Side-chain substitutions at the interface of a minibinder and a cyanobacterial protein

The starting design was a 75-residue helical minibinder that lay across a surface made mostly of loops on its target, a low-complexity protein from Cyanophyceae. All structures were computed, and every statement about binding came from a prediction of interface quality rather than a measurement.

Target sequence: MVSLLLLLPSGSTLAANPEDVQKLLTIGECNGCDLSEANLYNFILEGARLSGANLAAAALQGSNLNLARLDKANLQKANLAMVKLQGANLREADLSGANLFTTDLTNADLTGANLKEADLERANLEGANLTNADLRGANLSKVKLTGARLTGAKLTGTIMPDGKGYQPGPSNPIGNPSLSR

Starting binder sequence: MIQRKLSELTIEELLINALGALQGIPPAFKKLKKAISAFLDAKDPEEKKKEVERIKENFKGYPEAKKFLEELDKK

Backbone model:
Amino acid sequence: MVSLLLLLPSGSTLAANPEDVQKLLTIGECNGCDLSEANLYNFILEGARLSGANLAAAALQGSNLNLARLDKANLQKANLAMVKLQGANLREADLSGANLFTTDLTNADLTGANLKEADLERANLEGANLTNADLRGANLSKVKLTGARLTGAKLTGTIMPDGKGYQPGPSNPIGNPSLSR
Amino acid sequence: MIQRKLSELTIEELLINALGALQGIPPAFKKLKKAISAFLDAKDPEEKKKEVERIKENFKGYPEAKKFLEELDKK
């Protein structure tokens, strides 16, 4: 039984490095830190400096990370459901397999980010920069993409906002990244 | 940096927190995510209440969910 205890702040035993969690919560900066599997849900972390941090499998659901610096961060399989990431810097971040259900990524910079197999269902990507992002196998069902930049993005196997699989070609309104593979 | 208390969360935020607790149990996670999607899509307040009640039934046998259920009832 993977525990319902994650509903409650009980799981400090899941944090990889409790001192790094304390540093983040105290000064708002933990560049390059080990925050893997940390319980960081429902926090106000606006503007946090987390460049290159290891947040793999971290529980961040419901947190506010607007304007955070997460460039090159490892967010593999992190729980980012309903996280606010408006205007966040996620350049070259690894979000593969992440849960981004209902996440607000409005105007976020996802240039070169790895989003392979990520669950972005109902996420808001309005104005986001996804230039050269890897979205292969991602779920974009019901995603808002108005104003998003998808130049060079990889979309093979992606579920598109209408719930249908990606179909490369001139008639695809999201663009045609088949040349970039 | 400040952690928001469960009492400060919207009903949607509470449901998403419940979903996070199931991330390591794919069948239960998928089932709850579908229920939350039905809640988000419902426009009739009575249909929203029905979806919430269905979700609550999945947690009533677990003492560790007591505070979550109490906060959900206040919404």
């Amino acid at each position: 039984m993977v525990s319902l205890l994650l509903l409650l702040p009980s799981g400090s035993t899941l944090a990889a490095n409790p001192e790094d969690v304390q540093k983040l919560l105290t000064i708002g900066e933990c560049n390059g830190c080990d925050l893997s599997e940390a319980n960081l849900y429902n926090f106000i972390l606006e503007g946090a400096r987390l460049s290159g941090a290891n947040l793999a499998a971290a529980a961040l659901q419901g947190s506010n990370l607007n304007l955070a610096r997460l460039d090159k961060a490892n967010l593999q399989k992190a729980n980012l459901a309903m996280v606010k990431l408006q205007g966040a810097n996620l350049r070259e971040a690894d979000l593969s397999g992440a849960n981004l259900f209902t996440t607000d990524l409005t105007n976020a910079d996802l240039t070169g980010a790895n989003l392979k197999e990520a669950d972005l269902e109902r996420a808001n990507l309005e104005g986001a920069n996804l230039t050269n992002a890897d979205l292969r196998g991602a779920n974009l069902s019901k995603v808002k993409l108005t104003g998003a930049r998808l130049t060079g993005a990889k979309l093979t196997g992606t579920i598109m906002p209408d719930g249908k699989g990606y179909q490369p070609g001139p008639s695809n309104p999201i663009g045609n990244p088949s040349l970039s593979r | 940096m400040i952690q928001r208390k469960l009492s400060e969360l919207t009903i949607e935020e509470l449901l998403i927190n419940a979903l996070g607790a199931l991330q390591g149990i794919p069948p239960a996670f998928k089932k709850l995510k579908k229920a939350i999607s039905a809640f988000l899509d419902a426009k009739d307040p009575e249909e929203k209440k029905k979806e919430v009640e269905r979700i609550k039934e999945n947690f009533k046998g677990y003492p560790e969910a007591k505070k979550f259920l109490e906060e959900l009832d206040k919404k």

The binder's N-terminal loop ran alongside the target, with M1, I2 and R4 forming backbone hydrogen bonds to target L25, I44 and N42, respectively. On its first helix, I16 rested against target A81, M82 and F101, and L19 against F101. Its second helix added I36 at F101 and supplied salt bridges, from K33 to target D119 and E121 and from D41 to target R122 and K142. Each trial applied substitutions chosen by a script to the best design so far, termed the baseline.

Trial 1 introduced Q3H+E13Y+F59Y+E64A, giving a design expected to be a weaker binder. The pose shifted, and H3 lay against target L25 and G28 and bonded to the I44 backbone, whereas Q3 had engaged target Y41, N42 and F43. Binder M1 lost its hold on target L25 and L45, and positions 59 and 64 no longer met target L4 and L5. New contacts from Y13 to target G62 and from N17 to target Q61 apparently did not compensate, although no single substitution could be blamed.

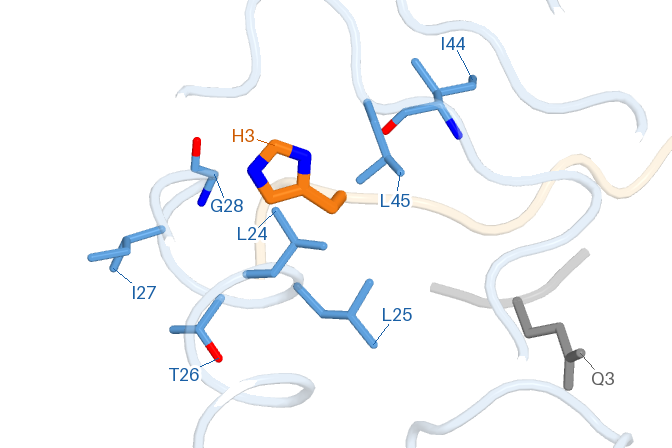
Q3H, with the old binder laid onto the new pose, the old side chain in gray, the new one in orange and target residues including L25, G28 and I44 in blue. Here and below, any dashes link polar atoms that lie close in one sampled model; a bond that most other predictions lack is treated as absent in the text.

In trial 2, R4H was also expected to weaken binding. Histidine preserved the backbone hydrogen bond between the N-terminal loop and target N42, but lost arginine's packing against target I44. The shorter side chain probably could not cover that hydrophobic neighbor.

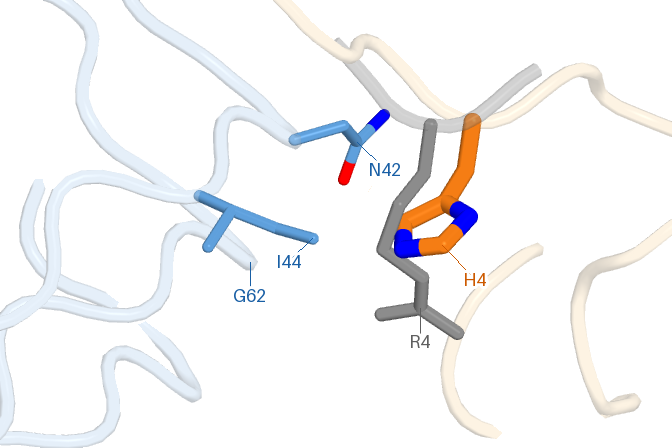
R4H beside target N42, I44 and G62.

Trial 3 tested I25E, which left predicted binding about the same. In the loop after the first helix, isoleucine had made no lasting contact, whereas glutamate lay against target V2, and binder F59 gained a contact with target L7. These additions near the target's N-terminus seemed to count for little, and the starting design remained the baseline.

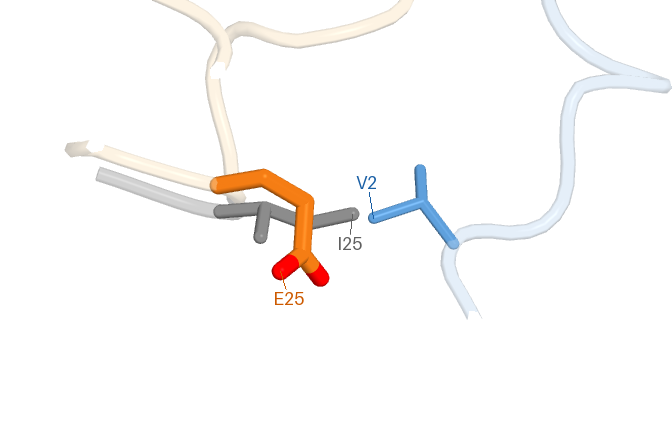
I25E beside target V2.

With G20H+Q23R+S37N+D41E, the design in trial 4 was expected to be a far weaker binder. It could not be placed reliably on the target, so its contacts were unknown. In the baseline, G20 had grazed target Q61 and N79, Q23 had hydrogen-bonded to N79, S37 had sat near target F101, E121 and R122, and D41 had paired with target R122 and K142. Bulky histidine and arginine might have crowded the area around N79, but their effects could not be separated from the rest.

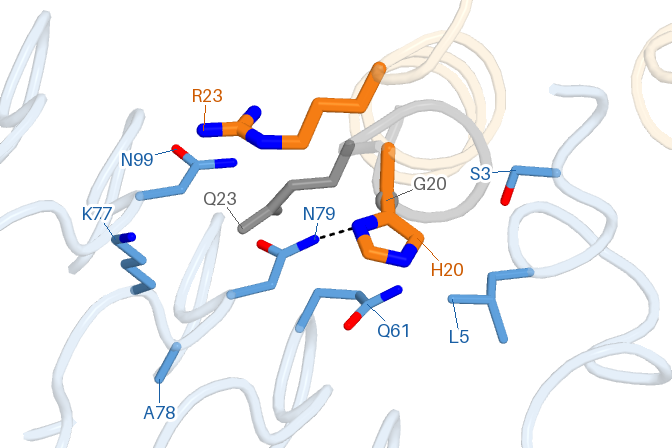
Q23R and G20H with target residues including Q61, N79 and N99.

Trial 5 combined R4Y+Y62R and yielded a weaker predicted binder. Y4 kept the backbone bond to target N42 and the packing against target I44, and added packing against N42. Binder position 62, in a loop, had no persistent target contact before or after, so the contacts did not explain the decline.

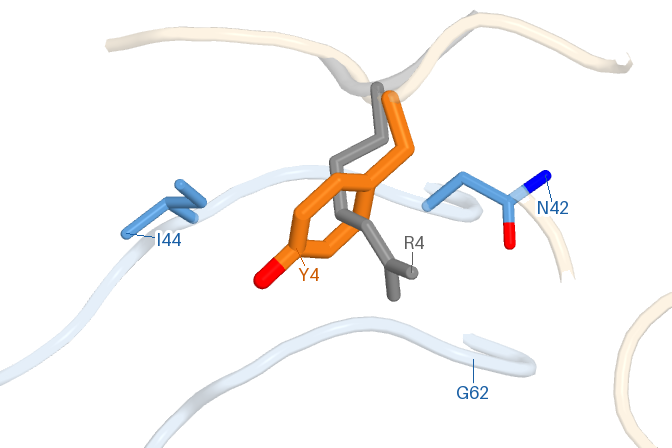
R4Y with target N42, I44 and G62.

R4Y alone, in trial 6, was expected to bind about as well as the baseline. Tyrosine again lay against target N42 and I44, although the pose shifted and binder A21 parted from target L4. A large aromatic ring thus seemed able to stand in for arginine's long chain. The comparison implicated Y62R in the preceding decline, perhaps through an effect on the binder's own fold. Neither substitution was kept.

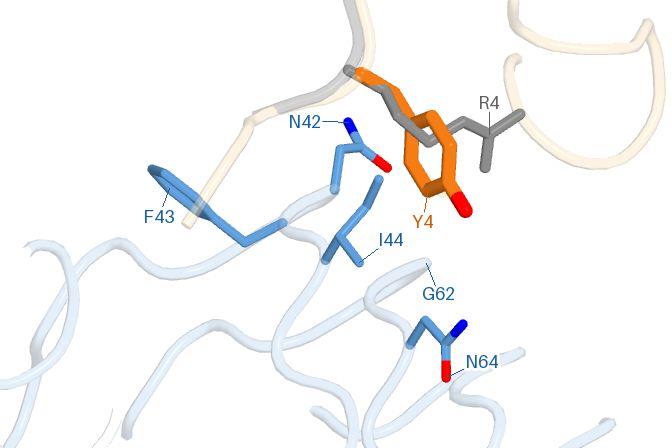
R4Y among target N42, F43, I44, G62 and N64.

Trial 7 made N17Q+I25Q, and the result was expected to be a stronger binder. On the first helix, Q17 retained asparagine's hydrogen bond to target N42, packed against that residue and reached the backbone of target Q61, plausibly because of its extra methylene group. Q25, unlike isoleucine, bonded to the backbone of target M1 and touched target V2, while binder R4 lost its packing against target I44. Either glutamine could have been responsible for the gain, and both entered the new baseline.

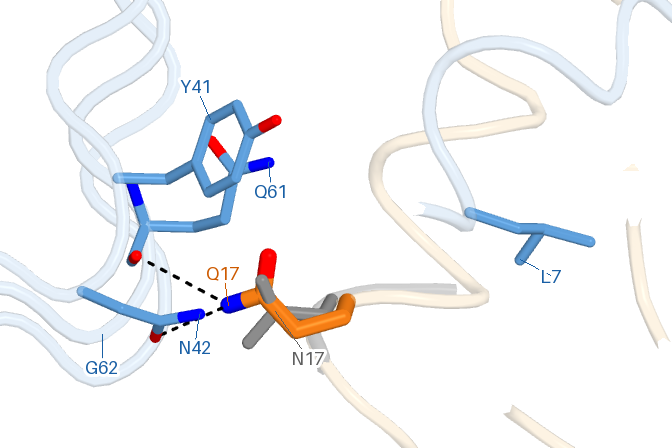
N17Q with target residues including Y41, N42 and Q61.

In trial 8, R4M+G20P+K33E+S37T produced a much weaker predicted binder. No dependable pose emerged. K33 had formed salt bridges with target D119 and E121, so glutamate there would probably be repelled, and proline at position 20 could distort the first helix. Methionine could not reproduce the side-chain hydrogen bond that R4 now made to the backbone of target G62, and threonine added a branch where the backbone of S37 had bonded to target R122. Any of these might have contributed.

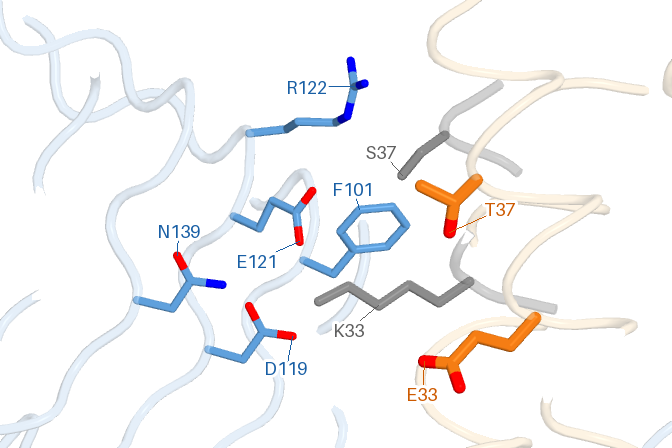
K33E and S37T, with the variant laid onto the earlier design's pose, near target F101, D119, E121 and R122.

L40F, in trial 9, brought no appreciable change in expected binding. Leucine on the second helix had touched only target R122, whereas phenylalanine also reached target F101 and T102. A wider footprint was evidently not sufficient for a gain, and the substitution was not adopted from this trial.

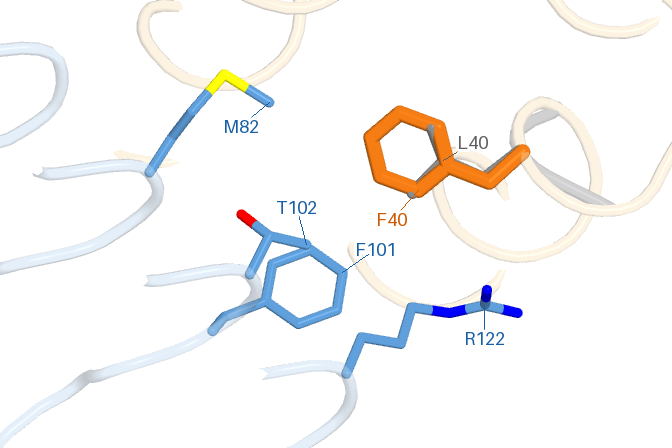
L40F with target M82, F101, T102 and R122.

The R4Q variant of trial 10 was expected to be a weaker binder. Glutamine maintained the backbone pairing with target N42 but lacked arginine's bond to the backbone of target G62. Elsewhere, binder Q17 gained contacts with target Y41 and Q61, and binder E64 left target L4. Together with histidine and tyrosine, this suggested that position 4 needed a side chain large enough to make its own contact with the target.

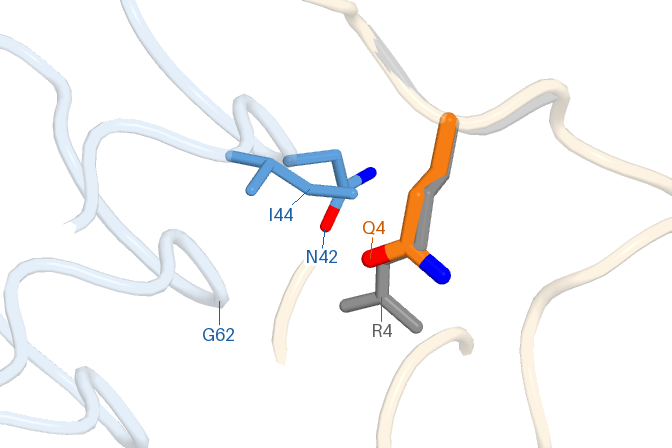
R4Q near target N42, I44 and G62.

Trial 11 introduced P27D, which was expected to strengthen binding. Neither residue made a stable target contact from this site on the second helix. Binder R4 exchanged its bond to target G62 for packing against target I44, Q17 gained packing against target Y41, and K33 and E64 lost packing against target E121 and L4, respectively. These rearrangements offered no clear explanation. Aspartate often stabilizes the beginning of a helix, so an effect within the binder was possible. D27 was carried forward.

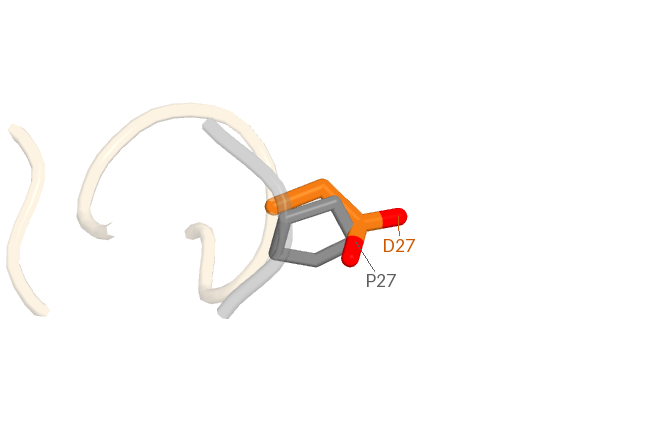
P27D, with no target residue close enough to be drawn.

In trial 12, G20A+F29Y+S37N+L40F gave a design expected to be a stronger binder. The methyl group of A20 rested on target Q61, which glycine had only brushed. Y29 hydrogen-bonded to target N99, presumably through the hydroxyl that phenylalanine lacked. N37 kept serine's backbone bond to target R122, added hydrogen bonds to target E121 and R122, and lay against target F101. F40 again extended from R122 to F101 and T102, while binder Q17 lost its contact with target Y41. Because L40F alone had been neutral, the gain probably depended on the other substitutions or on the combination. The presence of S37N also suggested that it had not by itself caused the large decline in trial 4. All four joined the baseline.

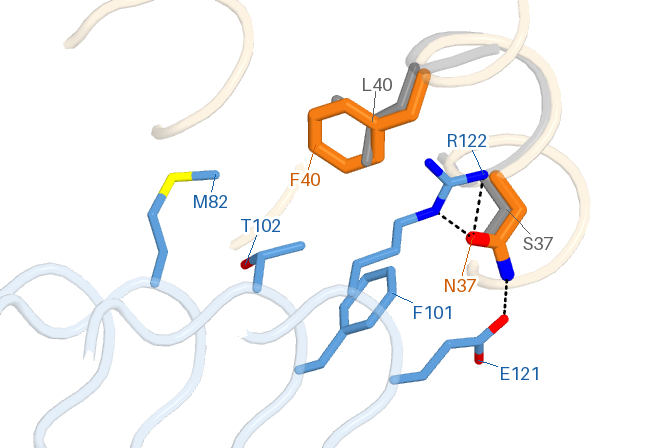
L40F and S37N with target M82, F101, T102, E121 and R122.

A weaker binder was predicted for I2K+Q3R+E12R+F40L in trial 13. K2 preserved the backbone bond to target I44, and R3 kept glutamine's contacts while adding a bond to target N39 and packing against target Y41. However, R12 scarcely reached target M82, against which E12 had rested, and L40 gave up target F101 and T102. Binder I16 also exchanged target Q61 and A81 for T102. Altered packing or the added positive charge might have been responsible, while the earlier neutrality of L40F argued against blaming its reversal alone. The baseline was retained.

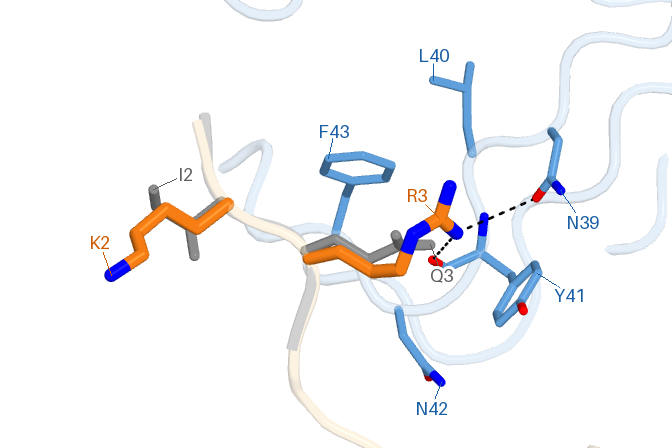
Q3R and I2K beside target N39, L40, Y41, N42 and F43.

Trial 14 tested L19G, and this variant was expected to be a far weaker binder. Leucine on the first helix had covered part of target F101, whereas glycine made no sustained contact. Binder M1 and I16 also lost their contacts with target G28 and Q61, respectively. So large an effect from one substitution suggested that hydrophobic packing against F101 was central, although glycine might also have loosened the helix. L19 was kept.

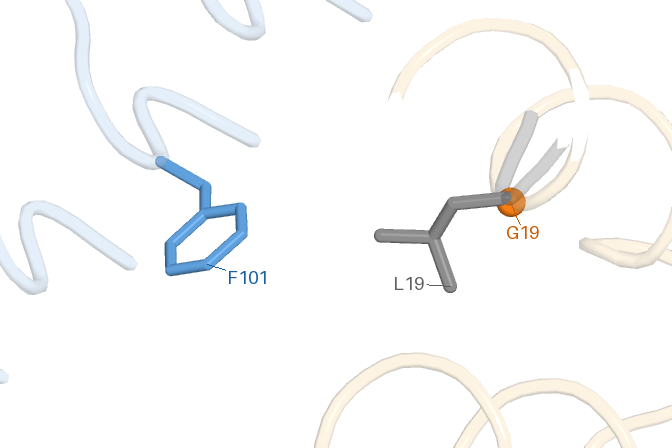
L19G beside target F101.

With N37D, trial 15 gave a weaker predicted binder. Aspartate kept the backbone bond to target R122 and formed a salt bridge with it, but lost the packing against target F101 and the hydrogen bond to target E121, whose negative charge now lay close to its own. A neutral amide, able both to donate and to accept hydrogen bonds, seemed better suited to a site between opposite charges, and N37 stayed.

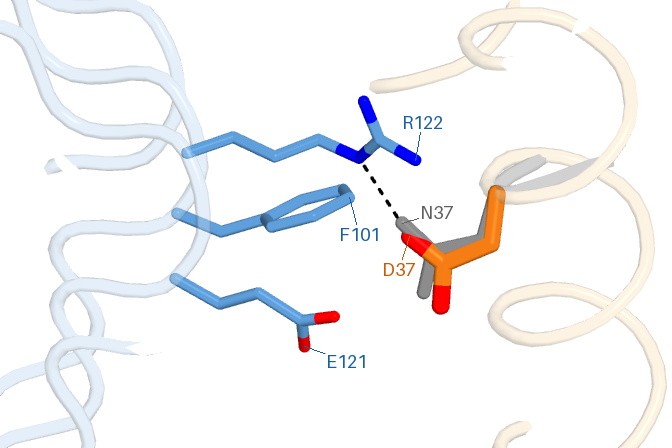
N37D with target F101, E121 and R122.

The best design overall was that of trial 12, which carried N17Q+G20A+I25Q+P27D+F29Y+S37N+L40F. It was expected to be a far stronger binder than the starting design, and its interface was predicted with confidence.

Final binder sequence: MIQRKLSELTIEELLIQALAALQGQPDAYKKLKKAINAFFDAKDPEEKKKEVERIKENFKGYPEAKKFLEELDKK

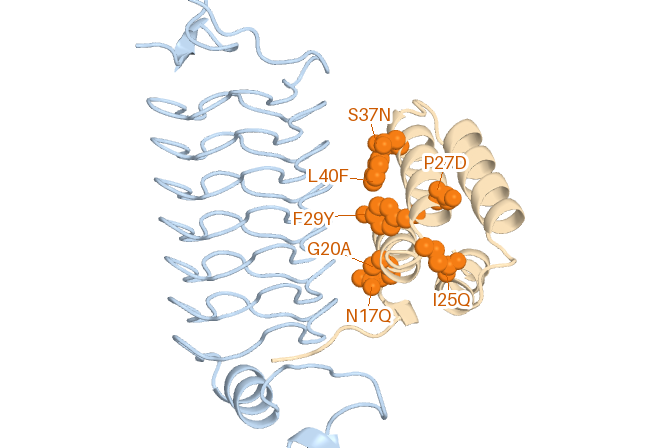
The whole final complex, with the target in pale blue, the binder in pale orange and the side chains that differ from the start as orange spheres.

Taken together, the predictions favored a binder that surrounded target F101 with hydrophobic side chains at positions 16, 19, 36 and 40. The evidence was clearest for L19, while either leucine or phenylalanine served at 40. They also favored an N-terminal loop paired with the backbone of target L25, I44 and N42, with a large residue such as arginine or tyrosine at binder position 4. On the second helix, the preferred design set K33 against target D119 and E121, D41 against target R122 and K142, and neutral N37 between E121 and R122. Binder D27 helped without a steady target contact, whereas Q17, A20, Q25 and Y29 were supported only in combinations. The predictions argued against glycine at 19, histidine or glutamine at 4 and aspartate at 37, and, less certainly, against arginine at 62, histidine or proline at 20 and charge reversal at 33.